A phenylalanine on a loop, just past the end of a β-strand, is the landmark of this site on pEK499-p136, a HEPN domain-containing protein from Flavobacterium. The binder is a 92-residue minibinder. All structures and binding outcomes here are computed by a model, and none is measured.

The target sequence, possibly one domain of the protein: MLPELDNFHDLLKKLDYDIERLSKTSHIYELLDCFLTLNALPEWIVNSSIEDTALTDIARQKINVMKGIKFNFDENLLHEDFDQKLRLIRLVCNHAKHKTDSVHIPKIGREIDCSFPMMFPAKFGFVISIGKQKVDAEYLIFEVTKFWKSCINLE

The starting binder: GKKYTAVVNIEKDGGETTFTFTLHDEDDDDEEKKFTVTYGKEIDPLDLASDVQESLVEMLKKFGIDPDTVVAHMEYDEDKDIVHIKFEDLSN

Structure prediction before any mutation:
Amino acid sequence: MLPELDNFHDLLKKLDYDIERLSKTSHIYELLDCFLTLNALPEWIVNSSIEDTALTDIARQKINVMKGIKFNFDENLLHEDFDQKLRLIRLVCNHAKHKTDSVHIPKIGREIDCSFPMMFPAKFGFVISIGKQKVDAEYLIFEVTKFWKSCINLE
Amino acid sequence: GKKYTAVVNIEKDGGETTFTFTLHDEDDDDEEKKFTVTYGKEIDPLDLASDVQESLVEMLKKFGIDPDTVVAHMEYDEDKDIVHIKFEDLSN
């Protein structure tokens, strides 16, 4: 029987699959799938719910943050403010077009810090660069996933 | 500690992979040292397999740098297919 993608619980299962594939393959396509799934998740939470709950309130609030509605992106706050991390996920997904004020286009690269001998397996990790900031992309996925799972489990 | 930079050029030809390390001492702009290693197989530069790690260690030892005291930061430049490395020797 094929699984269906009808509600946010199904999307969470897809997210787990995307994360597992990313960890095994270290492929840019799997990374982008993770970001796309996380970008969609709060809207799926709102749209799958039949009544207003604490969870849907949080999801609506985070949708506004991610869309940049009454929210100013500041890359200097990326390590301090969770909402800035959510906005960054959206910027990666949507390829922000910009101009005017200090436009920050996120770029994905591969980096590693090591000592010798390296612990195996050793691979370059994904890093998002924006302005003068660098964010570990896989850790970003982990943090945002943990946030949503925590919110969902508390309901 | 003492800092070095390296650029690793990666050439894949006929099923072989050649890494050329160009090491620069950040305190001596005029000194460059080169180390080249060729593998008889295609190597994904993003996988730091034991062979690649051993070549990095061999390069450091050849240039008088104790690998046991070194940390490295490596960035892969996909556009140029090169690796930029910054080494810091934590001894003294």

That phenylalanine is F116. The binder's fourth strand pairs with the target strand R110–S115, while its first helix lies against the loop from F116 to F124. Residues numbered above 100 belong to the target, and the rest to the binder unless stated. Each step edits the best design so far, called the template.

Step 1 is P45→I + Q53→G, both in the helix. P45 only grazes F124, while Q53 rests on P117 and M118 and hydrogen-bonds to the M118 backbone. The predicted grip on the target tightens, and this becomes the template. I45 now lies against R110, G53 keeps only glancing contacts, and L48 loses its backbone hydrogen bond to A122. Isoleucine may cushion the arginine's aliphatic stem, or glycine may let the helix settle closer.

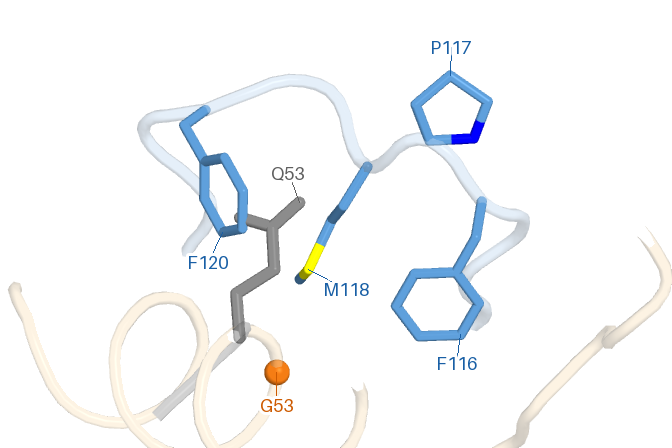
Q53→G near target F116, P117, M118 and F120, with the old side chain gray, the new one orange and the target blue. In every panel, a dashed line is a polar contact in that particular model; a bond that most other predictions lack is treated as absent in the text.

Step 2 is S50→T + D51→A + L60→M + S91→D. S50 touches F120 and hydrogen-bonds to the A122 backbone, and the others have no lasting target contact in this template. The model expects a tighter binder, so all four edits are carried forward. T50 preserves the serine's interactions, M60 reaches F116, and A49 gains contact with A122. Better nonpolar packing is a plausible cause, though no single edit can take the credit.

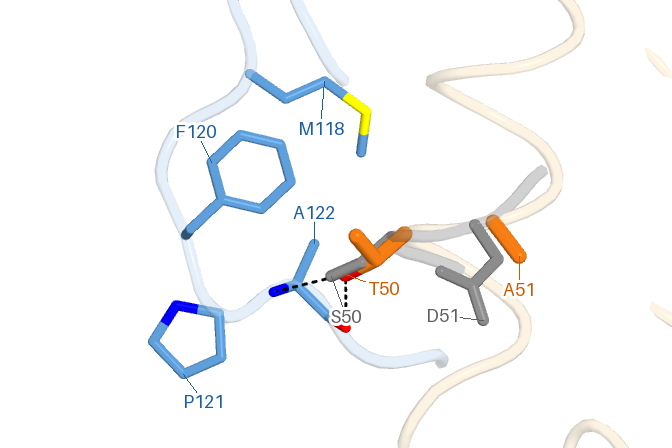
S50→T and D51→A near target M118, F120, P121 and A122.

Step 3 is I45→E + A72→W. I45 lies against R110, and A72, in the pairing strand, touches F116 and hydrogen-bonds to C114 backbone to backbone. Predicted binding falls far below the template's. The model finds no reliable placement, perhaps because tryptophan is too large for the space beside F116.

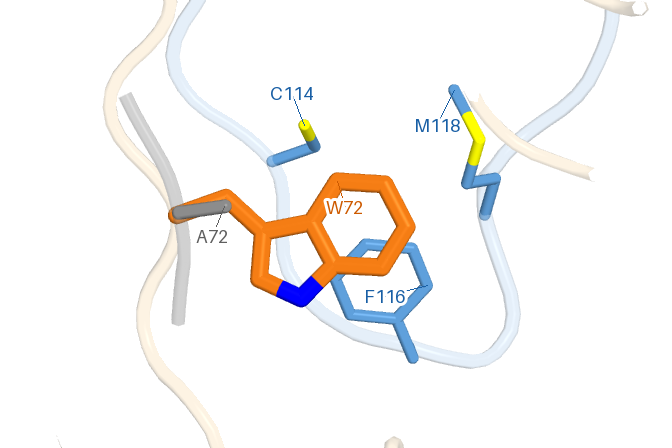
A72→W laid onto the template's pose, with target C114, F116 and M118.

Step 4 is E54→A + A72→I. E54 rests on F120, and A72 sits between C114 and F116. The variant is expected to bind less well, and the template stays. I72 keeps the backbone bond and touches both neighbours, but A54 scarcely reaches F120, and L56 leaves F116. The branched side chain may wedge the surfaces apart.

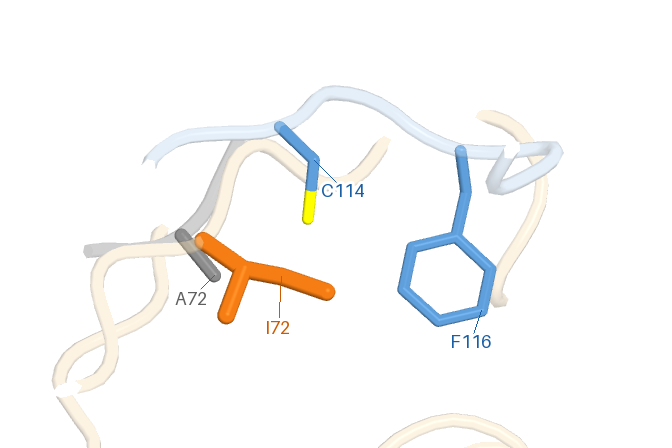
A72→I beside target C114 and F116.

Step 5 is M60→F + D68→Y + V70→T + M74→E. M60 and V70 touch F116, and D68 brushes F116 and P117. M74 pairs with the I112 backbone and nestles against I112, C114 and F124. The result is a far weaker predicted binder, with no dependable pose. Burying a charge among the hydrophobic neighbours of position 74 would be costly, although the other edits may contribute.

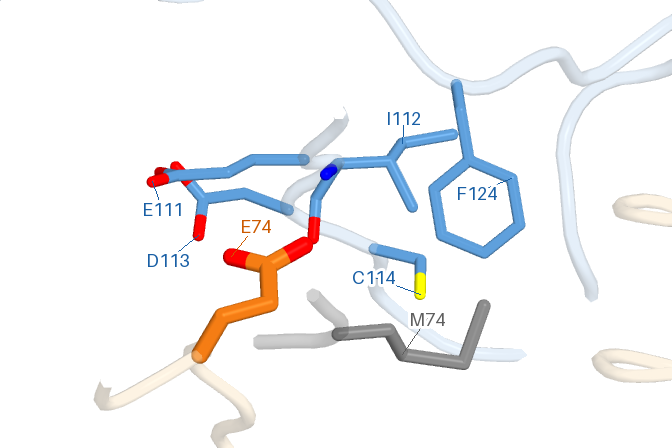
M74→E laid onto the template's pose, with target E111, I112, D113, C114 and F124.

Step 6 is A49→E + E78→M. A49 is tucked against I112, A122, K123 and F124, and E78 forms a salt bridge with R110. The predicted grip loosens greatly. No convincing complex emerges, possibly because the pair puts a charge into a mostly nonpolar recess while removing one that had a partner.

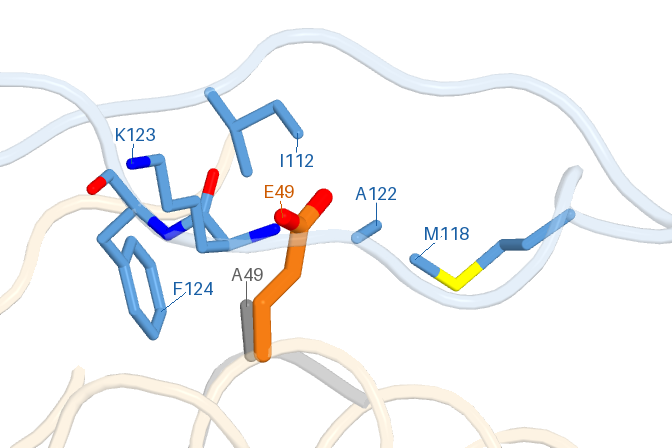
A49→E with target I112, M118, A122, K123 and F124.

Step 7 is L46→W + E54→K + V70→A + E78→R. L46 touches target K24 and T25, E54 touches F120, V70 touches F116, and E78 pairs with R110. The model expects a much looser binder. W46 shifts to target T25 and S26, K54 stays on F120, and A70 adds a backbone hydrogen bond to F116. R78 has no stable partner, and exchanging a salt bridge for like charges probably accounts for part of the loss.

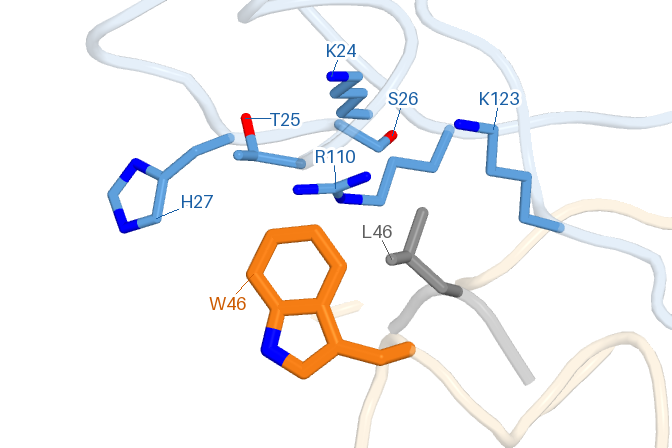
L46→W with target K24, T25, S26, H27, R110 and K123.

Step 8 is A49→V + E54→Q. A49 occupies the recess by I112 and F124, and E54 rests on F120. Predicted binding is about level with the template, which is retained. Both new residues keep the old contacts, while V70 gains a backbone bond to F116 and A72 loses touch with that residue. The recess apparently admits a slightly larger nonpolar group, and position 54 seems not to need its charge.

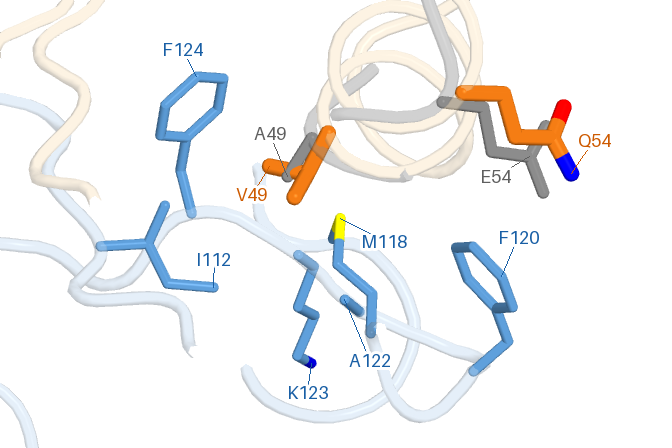
A49→V and E54→Q with target I112, M118, F120, A122, K123 and F124.

Step 9 is I45→Q + D68→V. I45 leans on R110, and loop residue D68 brushes F116 and P117. The variant is expected to bind far less well. Q45 has no lasting contact, H73 loses its hydrogen bond to E111, and E75 its salt bridge to K134. The V68 backbone now bonds to R110, at the opposite end of the target strand, suggesting that the whole binder has moved.

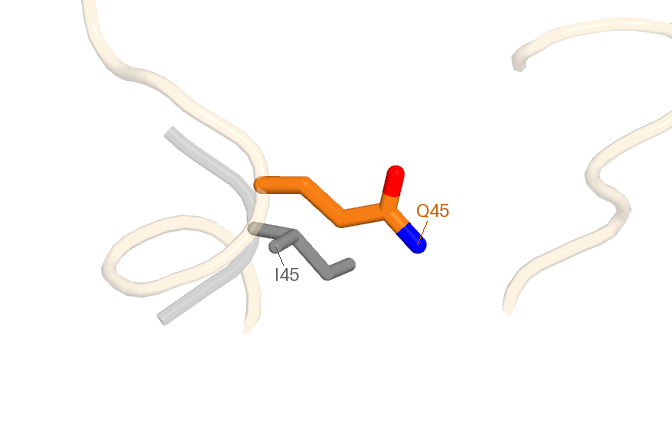
I45→Q with the old binder laid onto the new pose, where no target residue is close enough to draw.

Step 10 is I45→P + A49→W + E54→D + H73→M. The helix residues touch R110, the recess and F120, respectively, while H73 hydrogen-bonds to E111 and D113. This is a far weaker candidate in the prediction, and its pose is uncertain. Tryptophan probably overfills the recess, and methionine cannot replace histidine's hydrogen bonds.

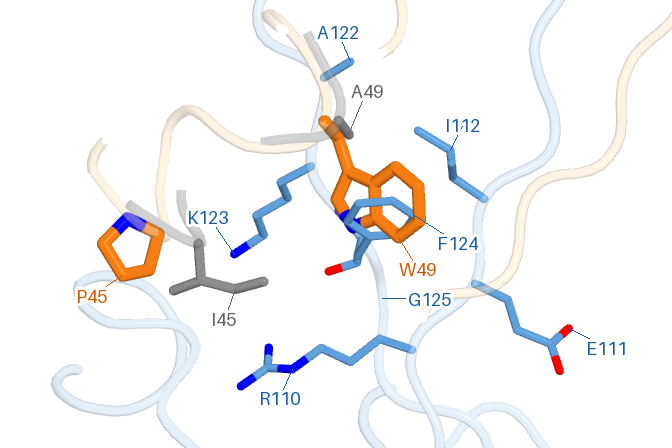
A49→W and I45→P laid onto the template's pose, with target R110–I112 and A122–G125.

Step 11 is T50→N + G53→T + E54→L + D66→N. T50 bonds to the A122 backbone and, like E54, touches F120. G53 skims F116 and M118, and D66 has no regular contact. The predicted grip slackens sharply, and the model cannot place the binder with confidence. The helix may no longer fit the loop, but the cause is unresolved.

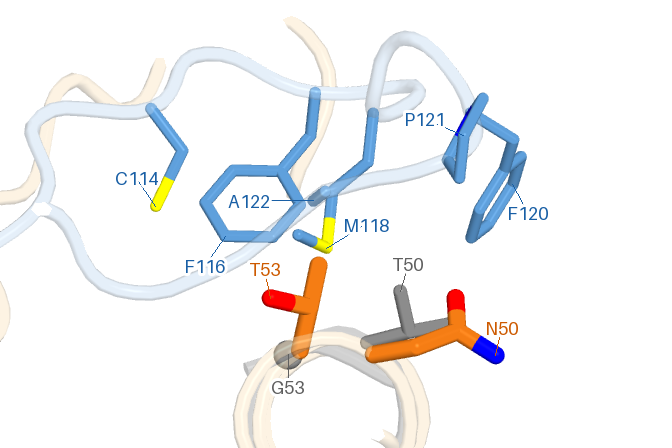
T50→N and G53→T laid onto the template's pose, with target C114, F116, M118 and F120–A122.

Step 12 is A49→H + P67→V. A49 sits in the recess, and P67 only grazes F116. The model expects much looser binding. H49 keeps alanine's neighbours and adds C114, and V67 brushes F116 and P117, but T50 loses its bond to A122 and E54 leaves F120. The ring plausibly levers the helix off the loop, so one residue's extra contact comes at its neighbours' expense.

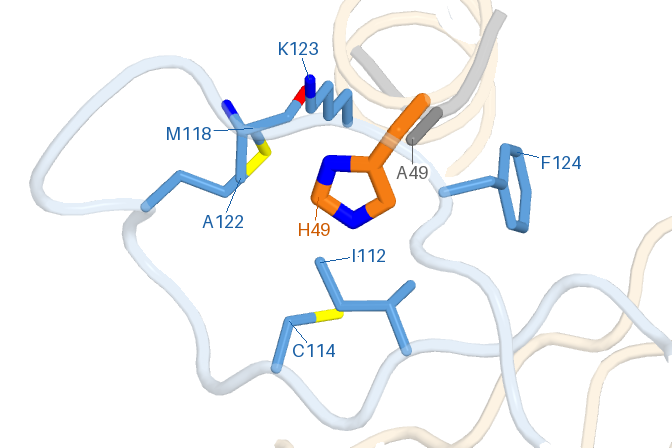
A49→H with target I112, C114, M118, A122, K123 and F124.

Step 13 is D29→P + V57→E. D29 lies in a loop with no stable target contact, and V57 touches F116. Predicted binding is roughly level, and the template is unchanged. P29 still has no partner, E57 still touches F116, and P67 moves onto it too. Glutamate may lay its methylene groups on the ring while keeping its charge in water.

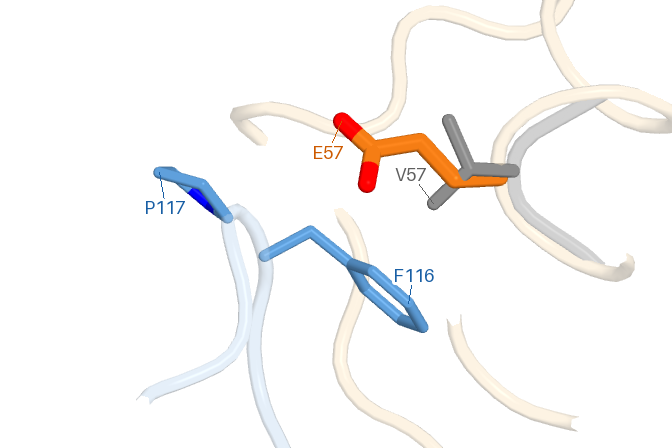
V57→E beside target F116 and P117.

Step 14 is L48→F + Y76→W. Both old residues touch F124, and Y76 also lies against R110 and pairs with its backbone. The variant is expected to bind less well. The new rings keep these contacts, yet L46 leaves target T25 and A49 leaves I112. Extra bulk around F124 may displace the helix.

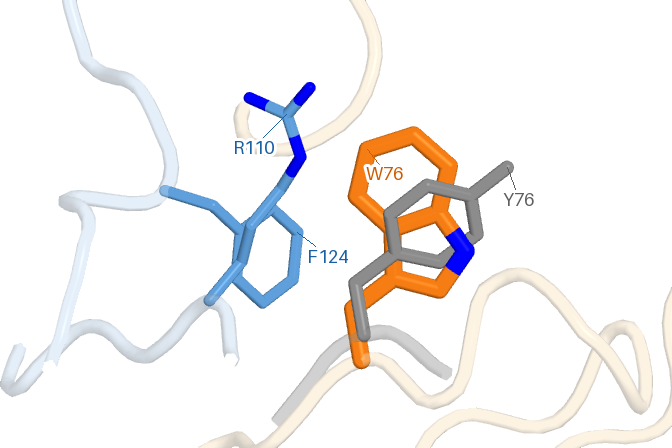
Y76→W with target R110 and F124.

Step 15 is I45→D + V57→W, replacing residues that touch R110 and F116, respectively. The result is a weaker predicted binder than the template. D45 forms a salt bridge with R110 and W57 touches F116, but A72 loses its contact with F116. An exposed salt bridge may be worth less than isoleucine's packing, or the tryptophan may crowd the ring.

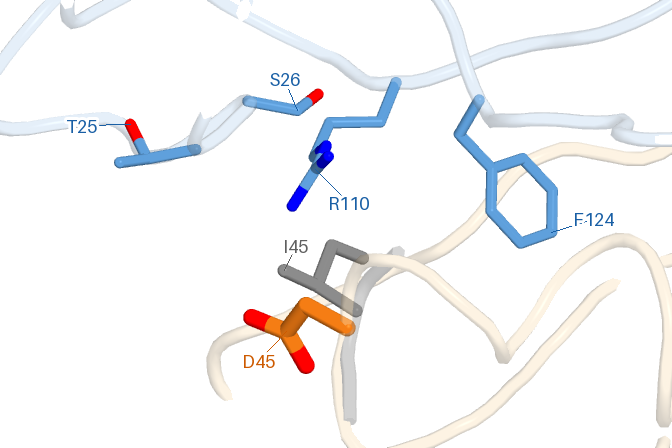
I45→D with target T25, S26, R110 and F124.

Step 16 is D68→E + V70→A + A72→P + Y76→K. D68 brushes the target loop and V70 touches F116, while A72 and Y76 make backbone bonds to C114 and R110. The predicted grip loosens drastically, with no trustworthy pose. Proline has no backbone NH and probably disrupts the strand pairing, while lysine would bring a positive charge beside R110.

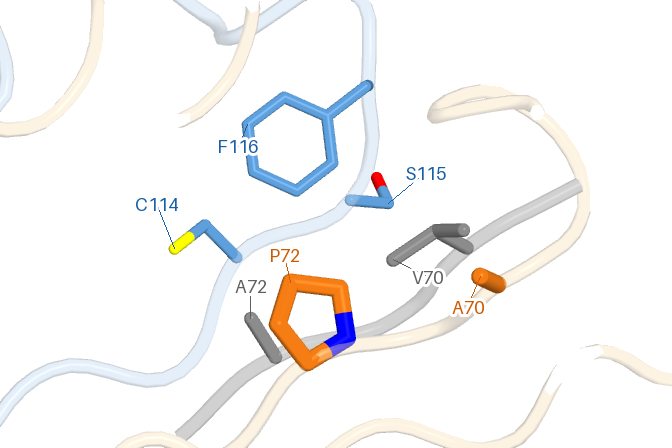
A72→P and V70→A laid onto the template's pose, with target C114, S115 and F116.

Step 17 is H73→I + E75→Y. H73 hydrogen-bonds to E111 and D113, and E75 lies close to the like-charged E111 but forms a salt bridge with K134. The model expects a looser binder. I73 touches D113 and Y75 touches E111, without those polar bonds. Losing them seems to outweigh any relief of repulsion.

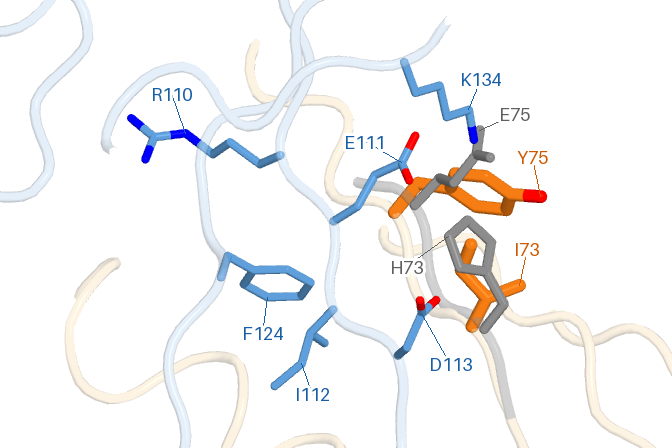
E75→Y and H73→I with target R110–D113, F124 and K134.

Step 18 is L46→A + E75→L. L46 rests on target K24 and T25, and E75 pairs with K134. Predicted binding drops far below the template's. A46 merely grazes A122 and K123, L75 touches E111 without a salt bridge, and A49 and A72 lose contact with I112 and F116, respectively. Removing supports at two edges may let the binder tilt.

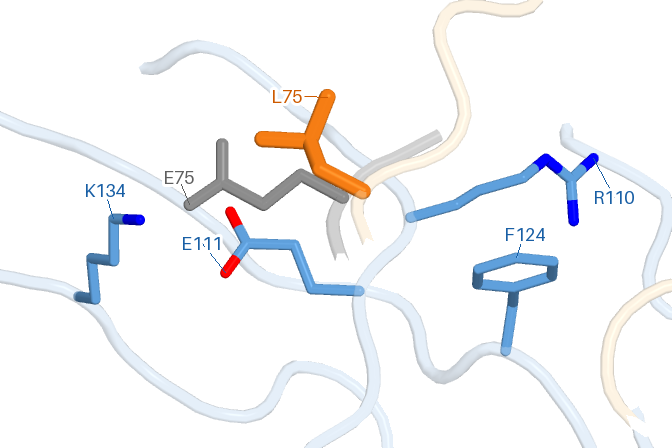
E75→L with target R110, E111, F124 and K134.

The best design overall is the template from step 2, carrying P45→I + S50→T + D51→A + Q53→G + L60→M + S91→D. It is predicted to bind far better than the start, with a confidently modelled interface.

Its sequence: GKKYTAVVNIEKDGGETTFTFTLHDEDDDDEEKKFTVTYGKEIDILDLATAVGESLVEMMKKFGIDPDTVVAHMEYDEDKDIVHIKFEDLDN

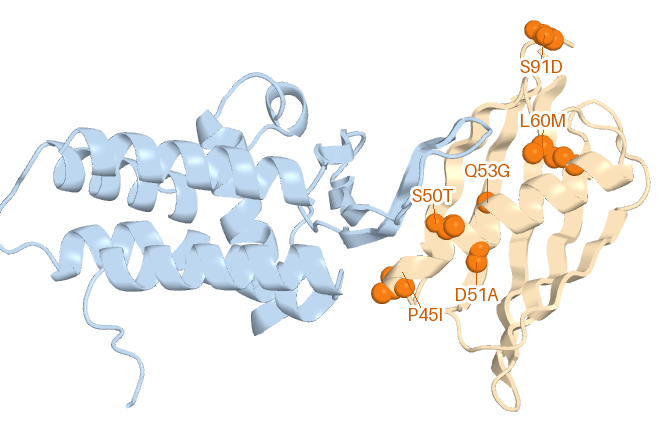
The final complex, with the target pale blue, the binder pale orange and side chains that differ from the start as orange spheres.

For this target, the predictions favor a strand whose backbone pairs with C114, I112 and R110 through binder positions 72, 74 and 76. Nonpolar side chains surround two target phenylalanines: L56, V57, M60, V70 and A72 at F116, and L48, M74, Y76 and V83 at F124. Position 57 also tolerates glutamate. The helix fares best with isoleucine at 45, leucine at 46, alanine or valine at 49, a small hydroxyl side chain at 50 and glycine at 53. The target's charged residues are best met by H73 at E111 and D113, E75 at K134, and E78 at R110.

The predictions disfavor bulk at 49 and 72, charge at 49 and 74, proline in the pairing strand, and removal of those polar partners. Since every step combines edits, these preferences for individual positions remain inferences.